The target was the bacterial large ribosomal subunit protein bL17.

Target sequence: MRHRVDGRHFGRTANQRKALLRGLLASLIKYERIETTVAKAKAVKEIADRLVTFGKRGDLHSRRLAFSYLPNKELVRKLFNEIAPRFADRNGGYVRIVRTGFRIKDSAPMAILEFVDYKKPEKEEKKSEQ

Starting minibinder: ESEGYTEEEKEEIIEDILIELIANKNLSDEEMHAVVQAFFALDDGDERRFRRAFRRMVEVFEEEGASEEYRELLLEIARVLQ

Here is the predicted structure of the unmutated complex.
Amino acid sequence: MRHRVDGRHFGRTANQRKALLRGLLASLIKYERIETTVAKAKAVKEIADRLVTFGKRGDLHSRRLAFSYLPNKELVRKLFNEIAPRFADRNGGYVRIVRTGFRIKDSAPMAILEFVDYKKPEKEEKKSEQ
Amino acid sequence: ESEGYTEEEKEEIIEDILIELIANKNLSDEEMHAVVQAFFALDDGDERRFRRAFRRMVEVFEEEGASEEYRELLLEIARVLQ
């Protein structure tokens, strides 16, 4: 019988993993500003700058590459249709790291990671008629 | 050394090495893709998939002519997996 599952799996649960790289990258694209450790911010920035470059190219190959990093059709659509066009006149450096201090428990250096054109969300006011 | 790391400790060590590669080693697009795919396998907790992705990483790094520093980081991952 060959389909016994007794292999070792890594020990962390899905809940313990939700702040890992994939989730941070998705949150950056969704909210355009996140807070994490400096180490993770540097890693996410390296990936995010490439993703914006893929979105600026806009071709099918680039979209498939972006999906391999960000397997969420809505977020890939946002990257290609909303985020990347904002940077048409910029070459590189789409995301910045702003250090914010140290985490209390372990003194890990913390940072905000955000698109360089980040603006705080505003409530839309769509009507005024008379 | 084989000091009996827990599986959780192994994952943390490997995660830290992959983060270092991504953040600080100016990877080519092919190298970055390979490293991130290995990280995703780690995220999913799938050791067999991770071992395949790690072998692919090694192949890509060798094809790209990776420096000795990268080789030492890859060897450290391999030691942890043993």

All structures here were modeled, so every effect on binding should be read as a prediction, not a measurement.

The first variant combined E8D, E11R, E12L and I19A in the binder's first helix. Glu8 had rested against target Arg12, Glu11 had formed salt bridges with target Arg12 and Arg17, Glu12 had grazed Arg12, and Ile19 had packed against target Ala39. Predicted affinity fell sharply. No reliable binding arrangement emerged, so the loss could not be traced to any one replacement.

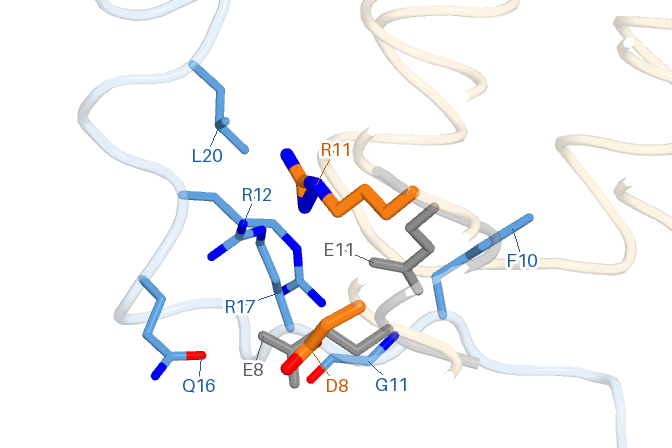
E11R and E8D near target Phe10, Arg12 and Arg17, with old side chains gray, new ones orange and target residues blue. Throughout, dashed lines are the polar contacts of just the one model drawn; the description keeps to bonds found in a majority of the models.

E15D shortened a glutamate paired with target Arg12, while M32F replaced a second-helix methionine lying against target Arg50. This was a much poorer predicted binder. Asp15 held no lasting contact, and Phe32 spread across target Ile47, Arg50 and Tyr69 as nearby packing rearranged. Either the shorter acid or the rigid ring could have been responsible.

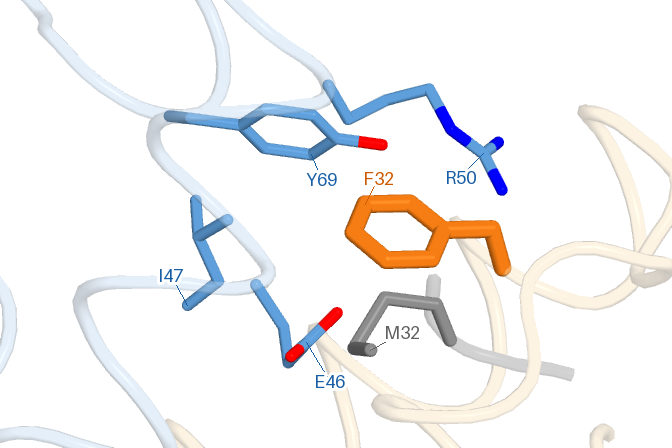
M32F beside target Ile47, Arg50 and Tyr69.

F40W and D43E both lay in the second helix, where Phe40 had packed against target Arg22 and Tyr69, and Asp43 against target Leu20. Predicted affinity rose, and both were carried into the new running best. Trp40 lay against target Leu21 and Arg22 and hydrogen-bonded to Tyr69's backbone, which phenylalanine's ring cannot do. The longer Glu43 reached the backbone of Leu21 and Arg22 and formed a salt bridge with Arg22. These polar anchors probably helped, though their contributions were not separated.

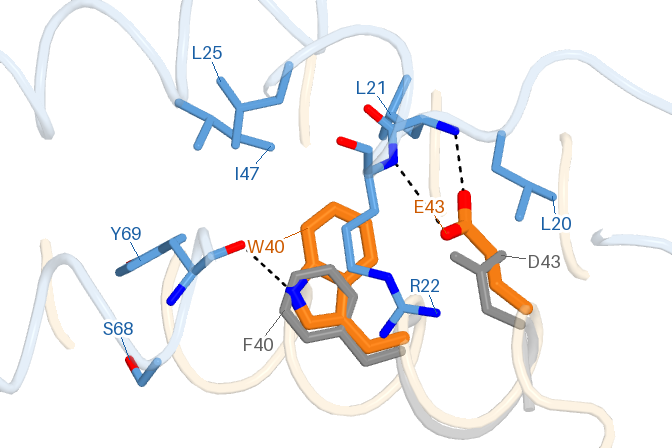
F40W and D43E among target Leu20, Leu21, Arg22 and Tyr69.

I19Y enlarged the residue on target Ala39, and L27A trimmed a loop leucine whose backbone hydrogen-bonded to target Arg50. The result was a far poorer predicted binder. The backbone bond survived, but Tyr19 moved onto target Leu21, Lys40 and Ala43, and binder Ala23 lost Ala43. The ring may have crowded this patch, or the leucine may have supported the loop.

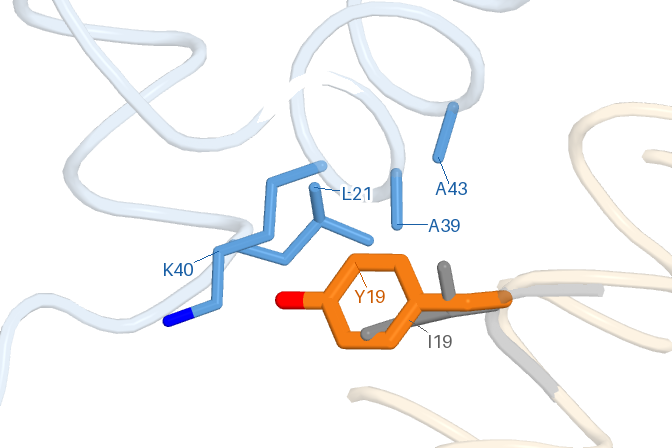
I19Y near target Leu21, Ala39, Lys40 and Ala43.

Next came A23I, V36F, E43V and R48Q. Ala23 had sat against target Lys42 and Ala43, Val36 against target Ile47 and Tyr69, and Glu43 at the backbone of target Leu21 and Arg22; Arg48 had no regular partner. Predicted affinity dropped steeply, and the binder could not be placed with confidence. Enlarging small interface residues while removing a hydrogen-bonding acid offered several possible causes.

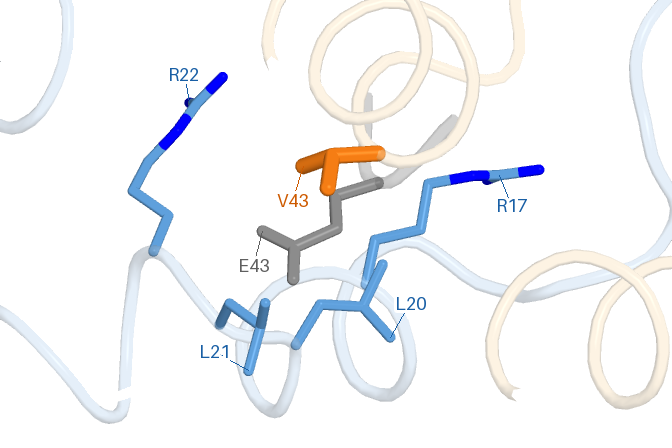
E43V beside target Leu20, Leu21 and Arg22.

E11R and E12K reversed two charges. Glu11 now touched target Phe10 and the backbone of Gly11, while Glu12 only brushed target Lys18. Predicted affinity was essentially unchanged, and the running best stood. Arg11 sat near the like-charged target Arg12, and Lys12 found no partner. Neither acid seemed essential in this background.

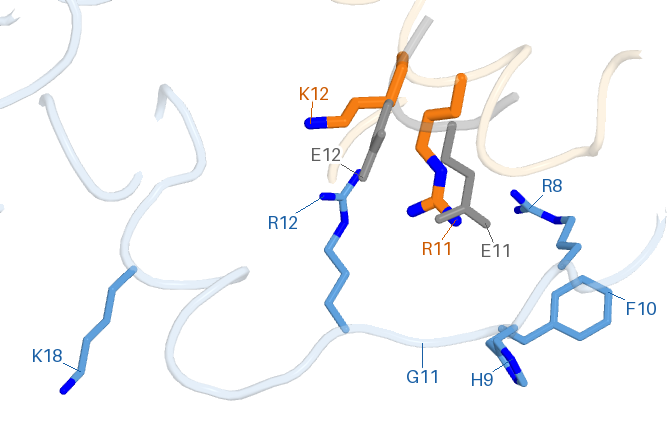
E11R and E12K near target Phe10, Gly11, Arg12 and Lys18.

Two loop residues changed in L27W and D46L: Leu27, with its backbone bond to target Arg50, and Asp46, which skimmed target Phe10. This variant was a poorer predicted binder. Trp27 kept the bond and Leu46 gained packing against target His9, so the contacts did not explain the decline.

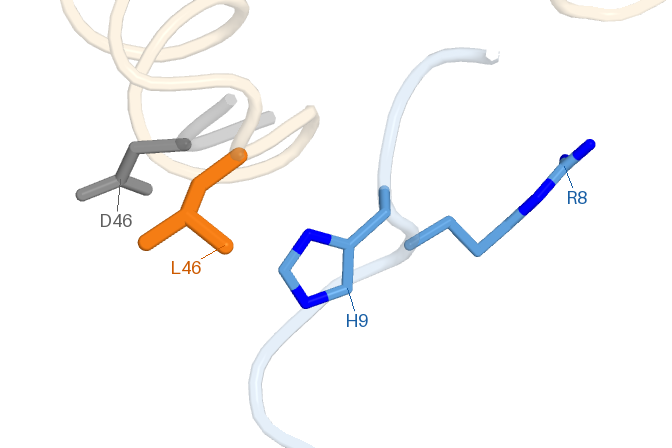
D46L beside target Arg8 and His9.

E15Q and E43I neutralized the acids paired with target Arg12 and Arg22, respectively. Predicted affinity fell a long way. The binder shifted, both new side chains made only glancing contact, and packing on target Phe10 and Ala39 thinned. Isoleucine cannot accept backbone hydrogen bonds through its side chain, so losing the Glu43 anchor was a plausible cause, alongside the lost charge at binder position 15.

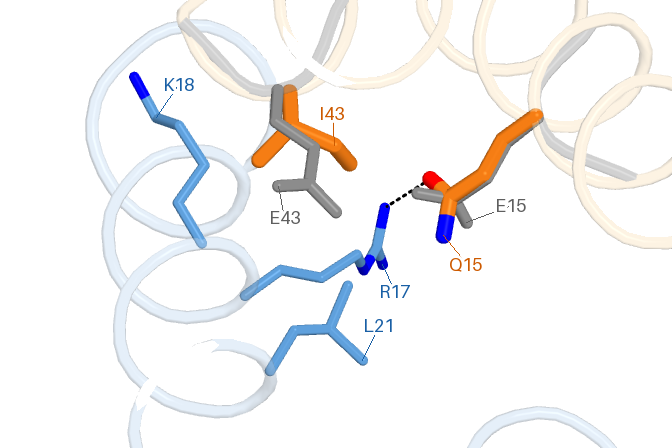
E43I and E15Q near target Arg17, Lys18 and Leu21, with the earlier binder superimposed.

Another variant carried E8D, L27V, L42F and E43K. Glu8 had no persistent contact, Leu27 bonded to target Arg50, Leu42 packed against target Phe10, and Glu43 held target Leu21 and Arg22. It was a much poorer predicted binder. The binder moved, Phe42 lost contact, and Lys43 lay against target Lys18 and Ala19. Lysine probably suited neither the backbone NH groups nor the arginine that glutamate had engaged.

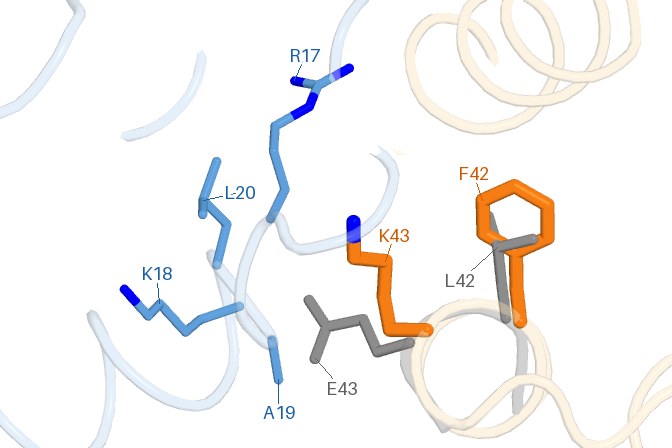
E43K and L42F near target Lys18, Ala19 and Leu20, with the earlier binder overlaid.

M32I, D44N, E47A and R48K came together. Met32 had packed against target Arg50 and Tyr69, Asp44 had paired with target Arg22, and Glu47 had lain along target Arg8, His9 and Phe10; Arg48 lacked a partner. Predicted affinity fell. Ile32 kept its neighbors, but Asn44 exchanged the salt bridge for a hydrogen bond and Ala47 lost contact. Removing acids from this basic surface may have been the cost.

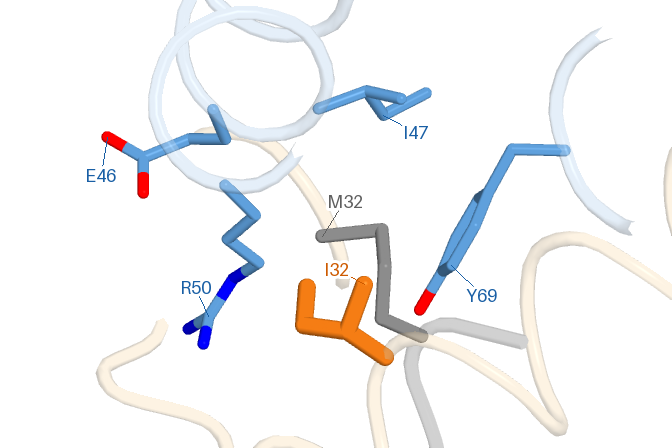
M32I beside target Ile47, Arg50 and Tyr69.

I22V, A23N, F39E and L42V altered four nonpolar contacts: Ile22 with target Ala43 and Ile47, Ala23 with target Lys42 and Ala43, Phe39 with target Leu21, and Leu42 with target Phe10. A far poorer predicted binder resulted. Asn23 gained a hydrogen bond to Ala43's backbone, but the binder shifted and Val42 lost Phe10. Smaller side chains and a charge against Leu21 likely weakened hydrophobic packing.

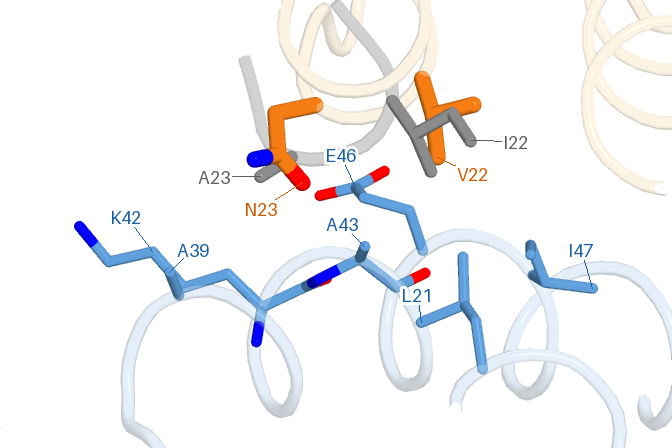
A23N and I22V near target Lys42, Ala43 and Ile47.

E12N replaced the glutamate brushing target Lys18, and I22K the isoleucine on target Ala43 and Ile47. Predicted affinity plunged, with no dependable model of the complex. Since binder position 12 had already tolerated lysine, the likelier cause was the charge at position 22, facing nonpolar side chains.

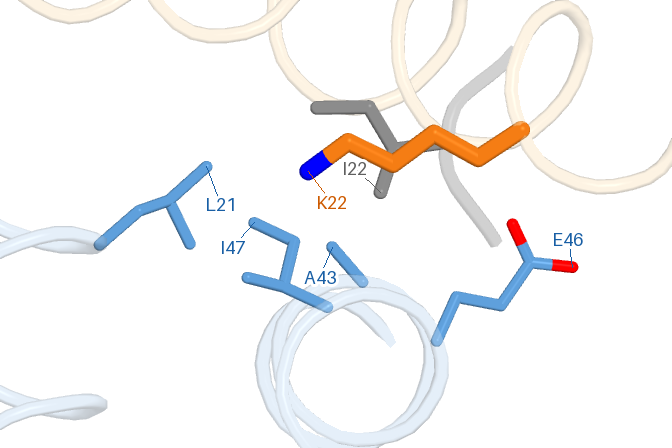
I22K among target Leu21, Ala43 and Ile47.

E11M changed the residue at target Phe10 and Gly11, while W40D changed the one at target Leu21, Arg22 and Tyr69. This was a considerably poorer predicted binder. Met11 still touched Phe10. Asp40 formed a salt bridge with Arg22 but lost Leu21 and Tyr69, and binder Gln37 and Glu43 lost hydrogen bonds. The new charge pair apparently could not substitute for the large ring.

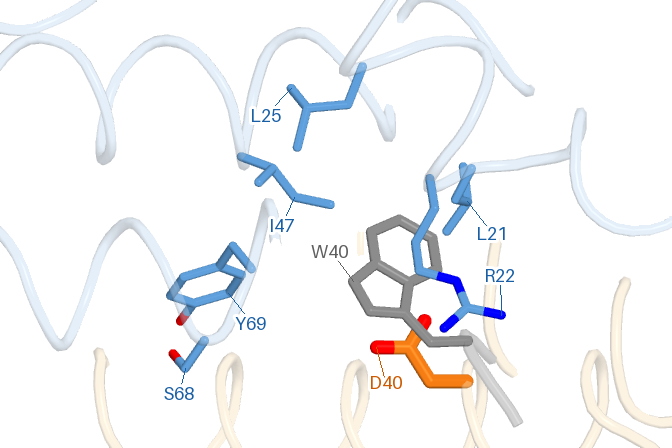
W40D among target Leu21, Arg22 and Tyr69.

Of D16E, F39M, Y70Q and L73Q, only F39M involved a steady contact, that of Phe39 with target Leu21. The variant was a better predicted binder and became the running best, carrying all four forward. Met39 stayed on Leu21, the other three remained off the interface, and binder Lys25 gained packing against target Glu46. Flexible methionine may have fitted better, but the contacts did not establish which replacement helped.

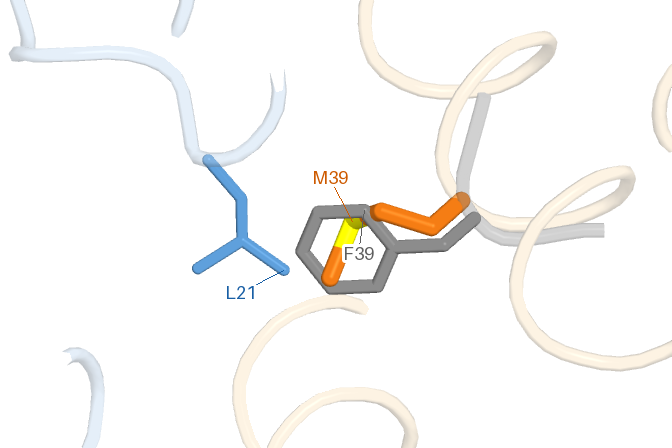
F39M beside target Leu21.

I19V shortened a side chain on target Ala39 and Lys40, and L81I altered one at the fringe of target Phe10. Predicted affinity held about level, and neither was kept. Val19 retained Ala39, Ile81 lost contact, and binder Glu15 paired with Lys40, perhaps offsetting the reduced packing.

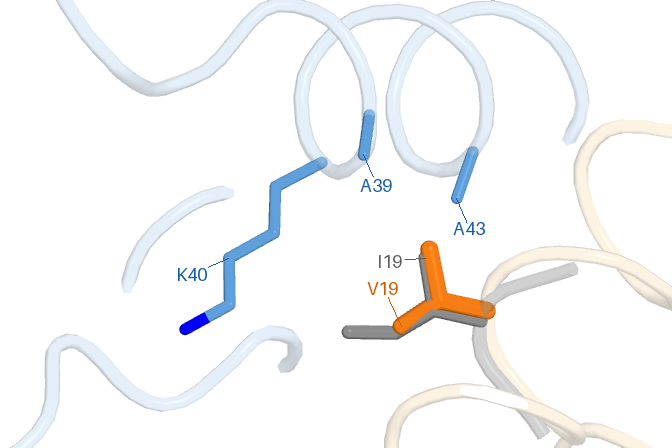
I19V near target Ala39, Lys40 and Ala43.

E11D, I22M, D46S and L81Q followed. Glu11 had touched target Phe10 and Gly11, Ile22 had packed against target Ala43 and Ile47, and Asp46 and Leu81 had grazed Phe10. Predicted affinity declined. Met22 traded Ile47 for target Leu21, and the other three lost contact. Isoleucine's branched shape may have fitted better, although the losses around Phe10 could also have mattered.

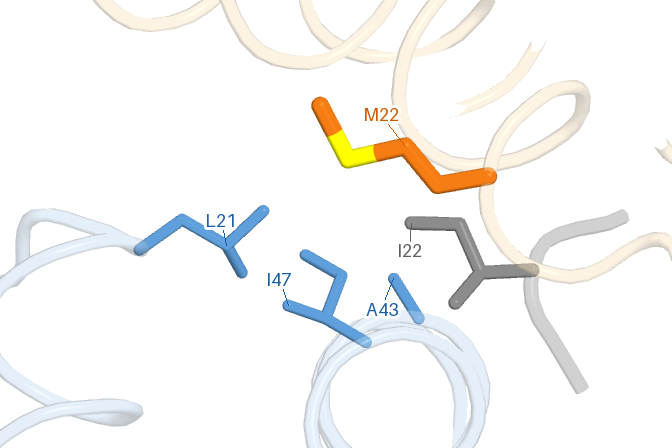
I22M among target Leu21, Ala43 and Ile47.

I22W, M32Y and E43Y introduced aromatic rings, accompanied by D46S near target Phe10. Ile22 had contacted target Ala43 and Ile47, Met32 target Arg50 and Tyr69, and Glu43 target Leu20 through Arg22. The combination was a far poorer predicted binder, with no trustworthy placement. Crowding and the loss of the glutamate anchor were both plausible.

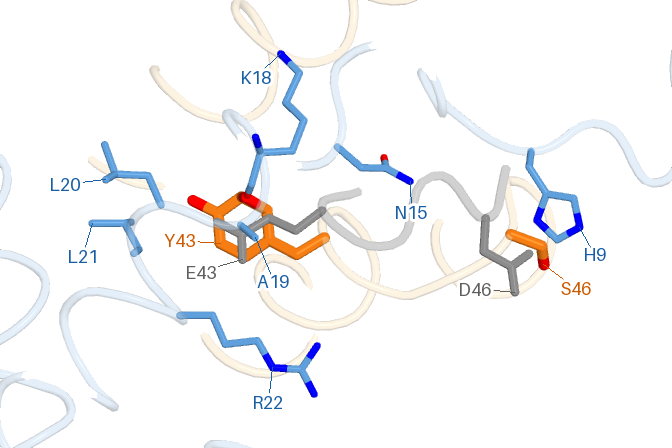
E43Y and D46S near target His9, Leu20, Leu21 and Arg22.

W40D returned with G45T. Trp40 had engaged target Leu21, Arg22 and Tyr69, and the loop residue Gly45 had skirted target Phe10. Predicted affinity fell heavily. Asp40 only grazed target Arg22 and Ser68, Thr45 stayed marginal, and binder Gln37 again lost its bond to Ser68. The repeat with a different companion replacement pointed toward tryptophan's importance.

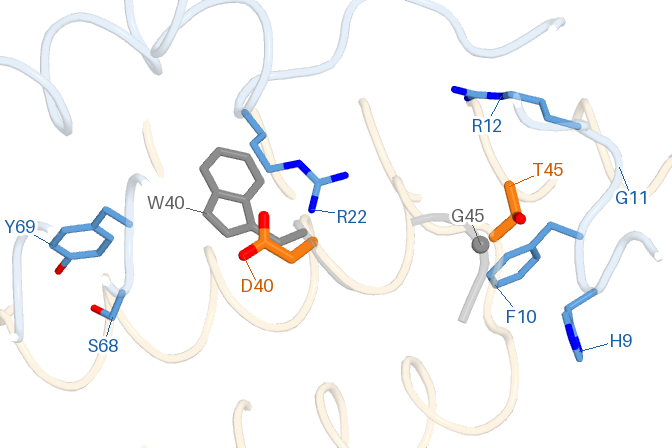
W40D and G45T near target Phe10, Arg22, Ser68 and Tyr69.

E11Y replaced the glutamate at target Phe10 and Gly11, and I19D the isoleucine at target Ala39 and Lys40. Predicted affinity barely moved, leaving the running best in place. Tyr11 packed against target Gly11 and Arg12, while Asp19 formed a salt bridge with Lys40, which may have compensated for the lost nonpolar contact.

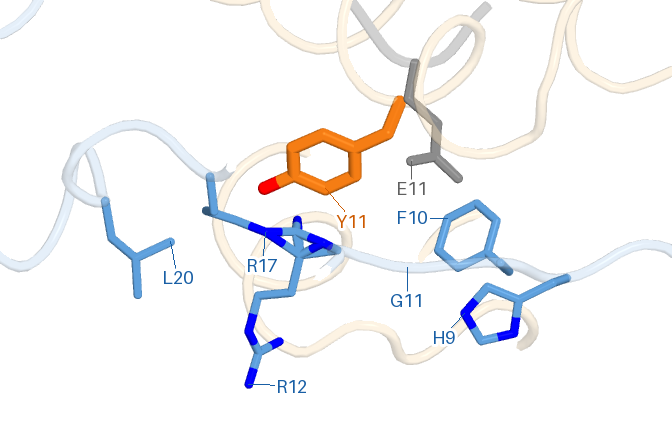
E11Y near target Phe10, Gly11 and Arg12.

The overall best carried D16E, F39M, F40W, D43E, Y70Q and L73Q. It was a far better predicted binder than the starting design, with a confidently modeled interface.

Final sequence: ESEGYTEEEKEEIIEEILIELIANKNLSDEEMHAVVQAMWALEDGDERRFRRAFRRMVEVFEEEGASEEQREQLLEIARVLQ

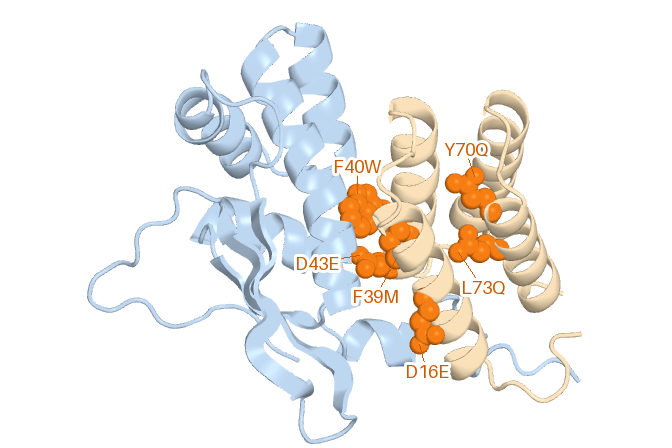
The final complex, with the target pale blue, the binder pale orange and the replaced side chains as orange spheres.

The predictions favored a nonpolar center bordered by acids, although every variant mixed replacements, leaving individual preferences as inferences. At binder position 40, they favored tryptophan, covering target Leu21 and Arg22 while bonding to Tyr69's backbone. At position 43, they favored glutamate, reaching the backbone of Leu21 and Arg22. Moderately sized nonpolar residues completed the packing: binder Ile22 on target Ala43 and Ile47, Met32 and Val36 on target Tyr69, Met39 on target Leu21, and Leu42 on target Phe10.

Around these, binder Glu15, Asp29 and Asp44 paired with target Lys18, Arg50 and Arg22, respectively, while binder His33 and Gln37 bonded to target Ser68. Binder positions 11 and 12 were permissive, and position 19 accepted valine or aspartate. The predictions disfavored variants that put charge or bulk at position 22, rings at 32 or 36, aspartate at 40, or a hydrophobic or positive residue at 43.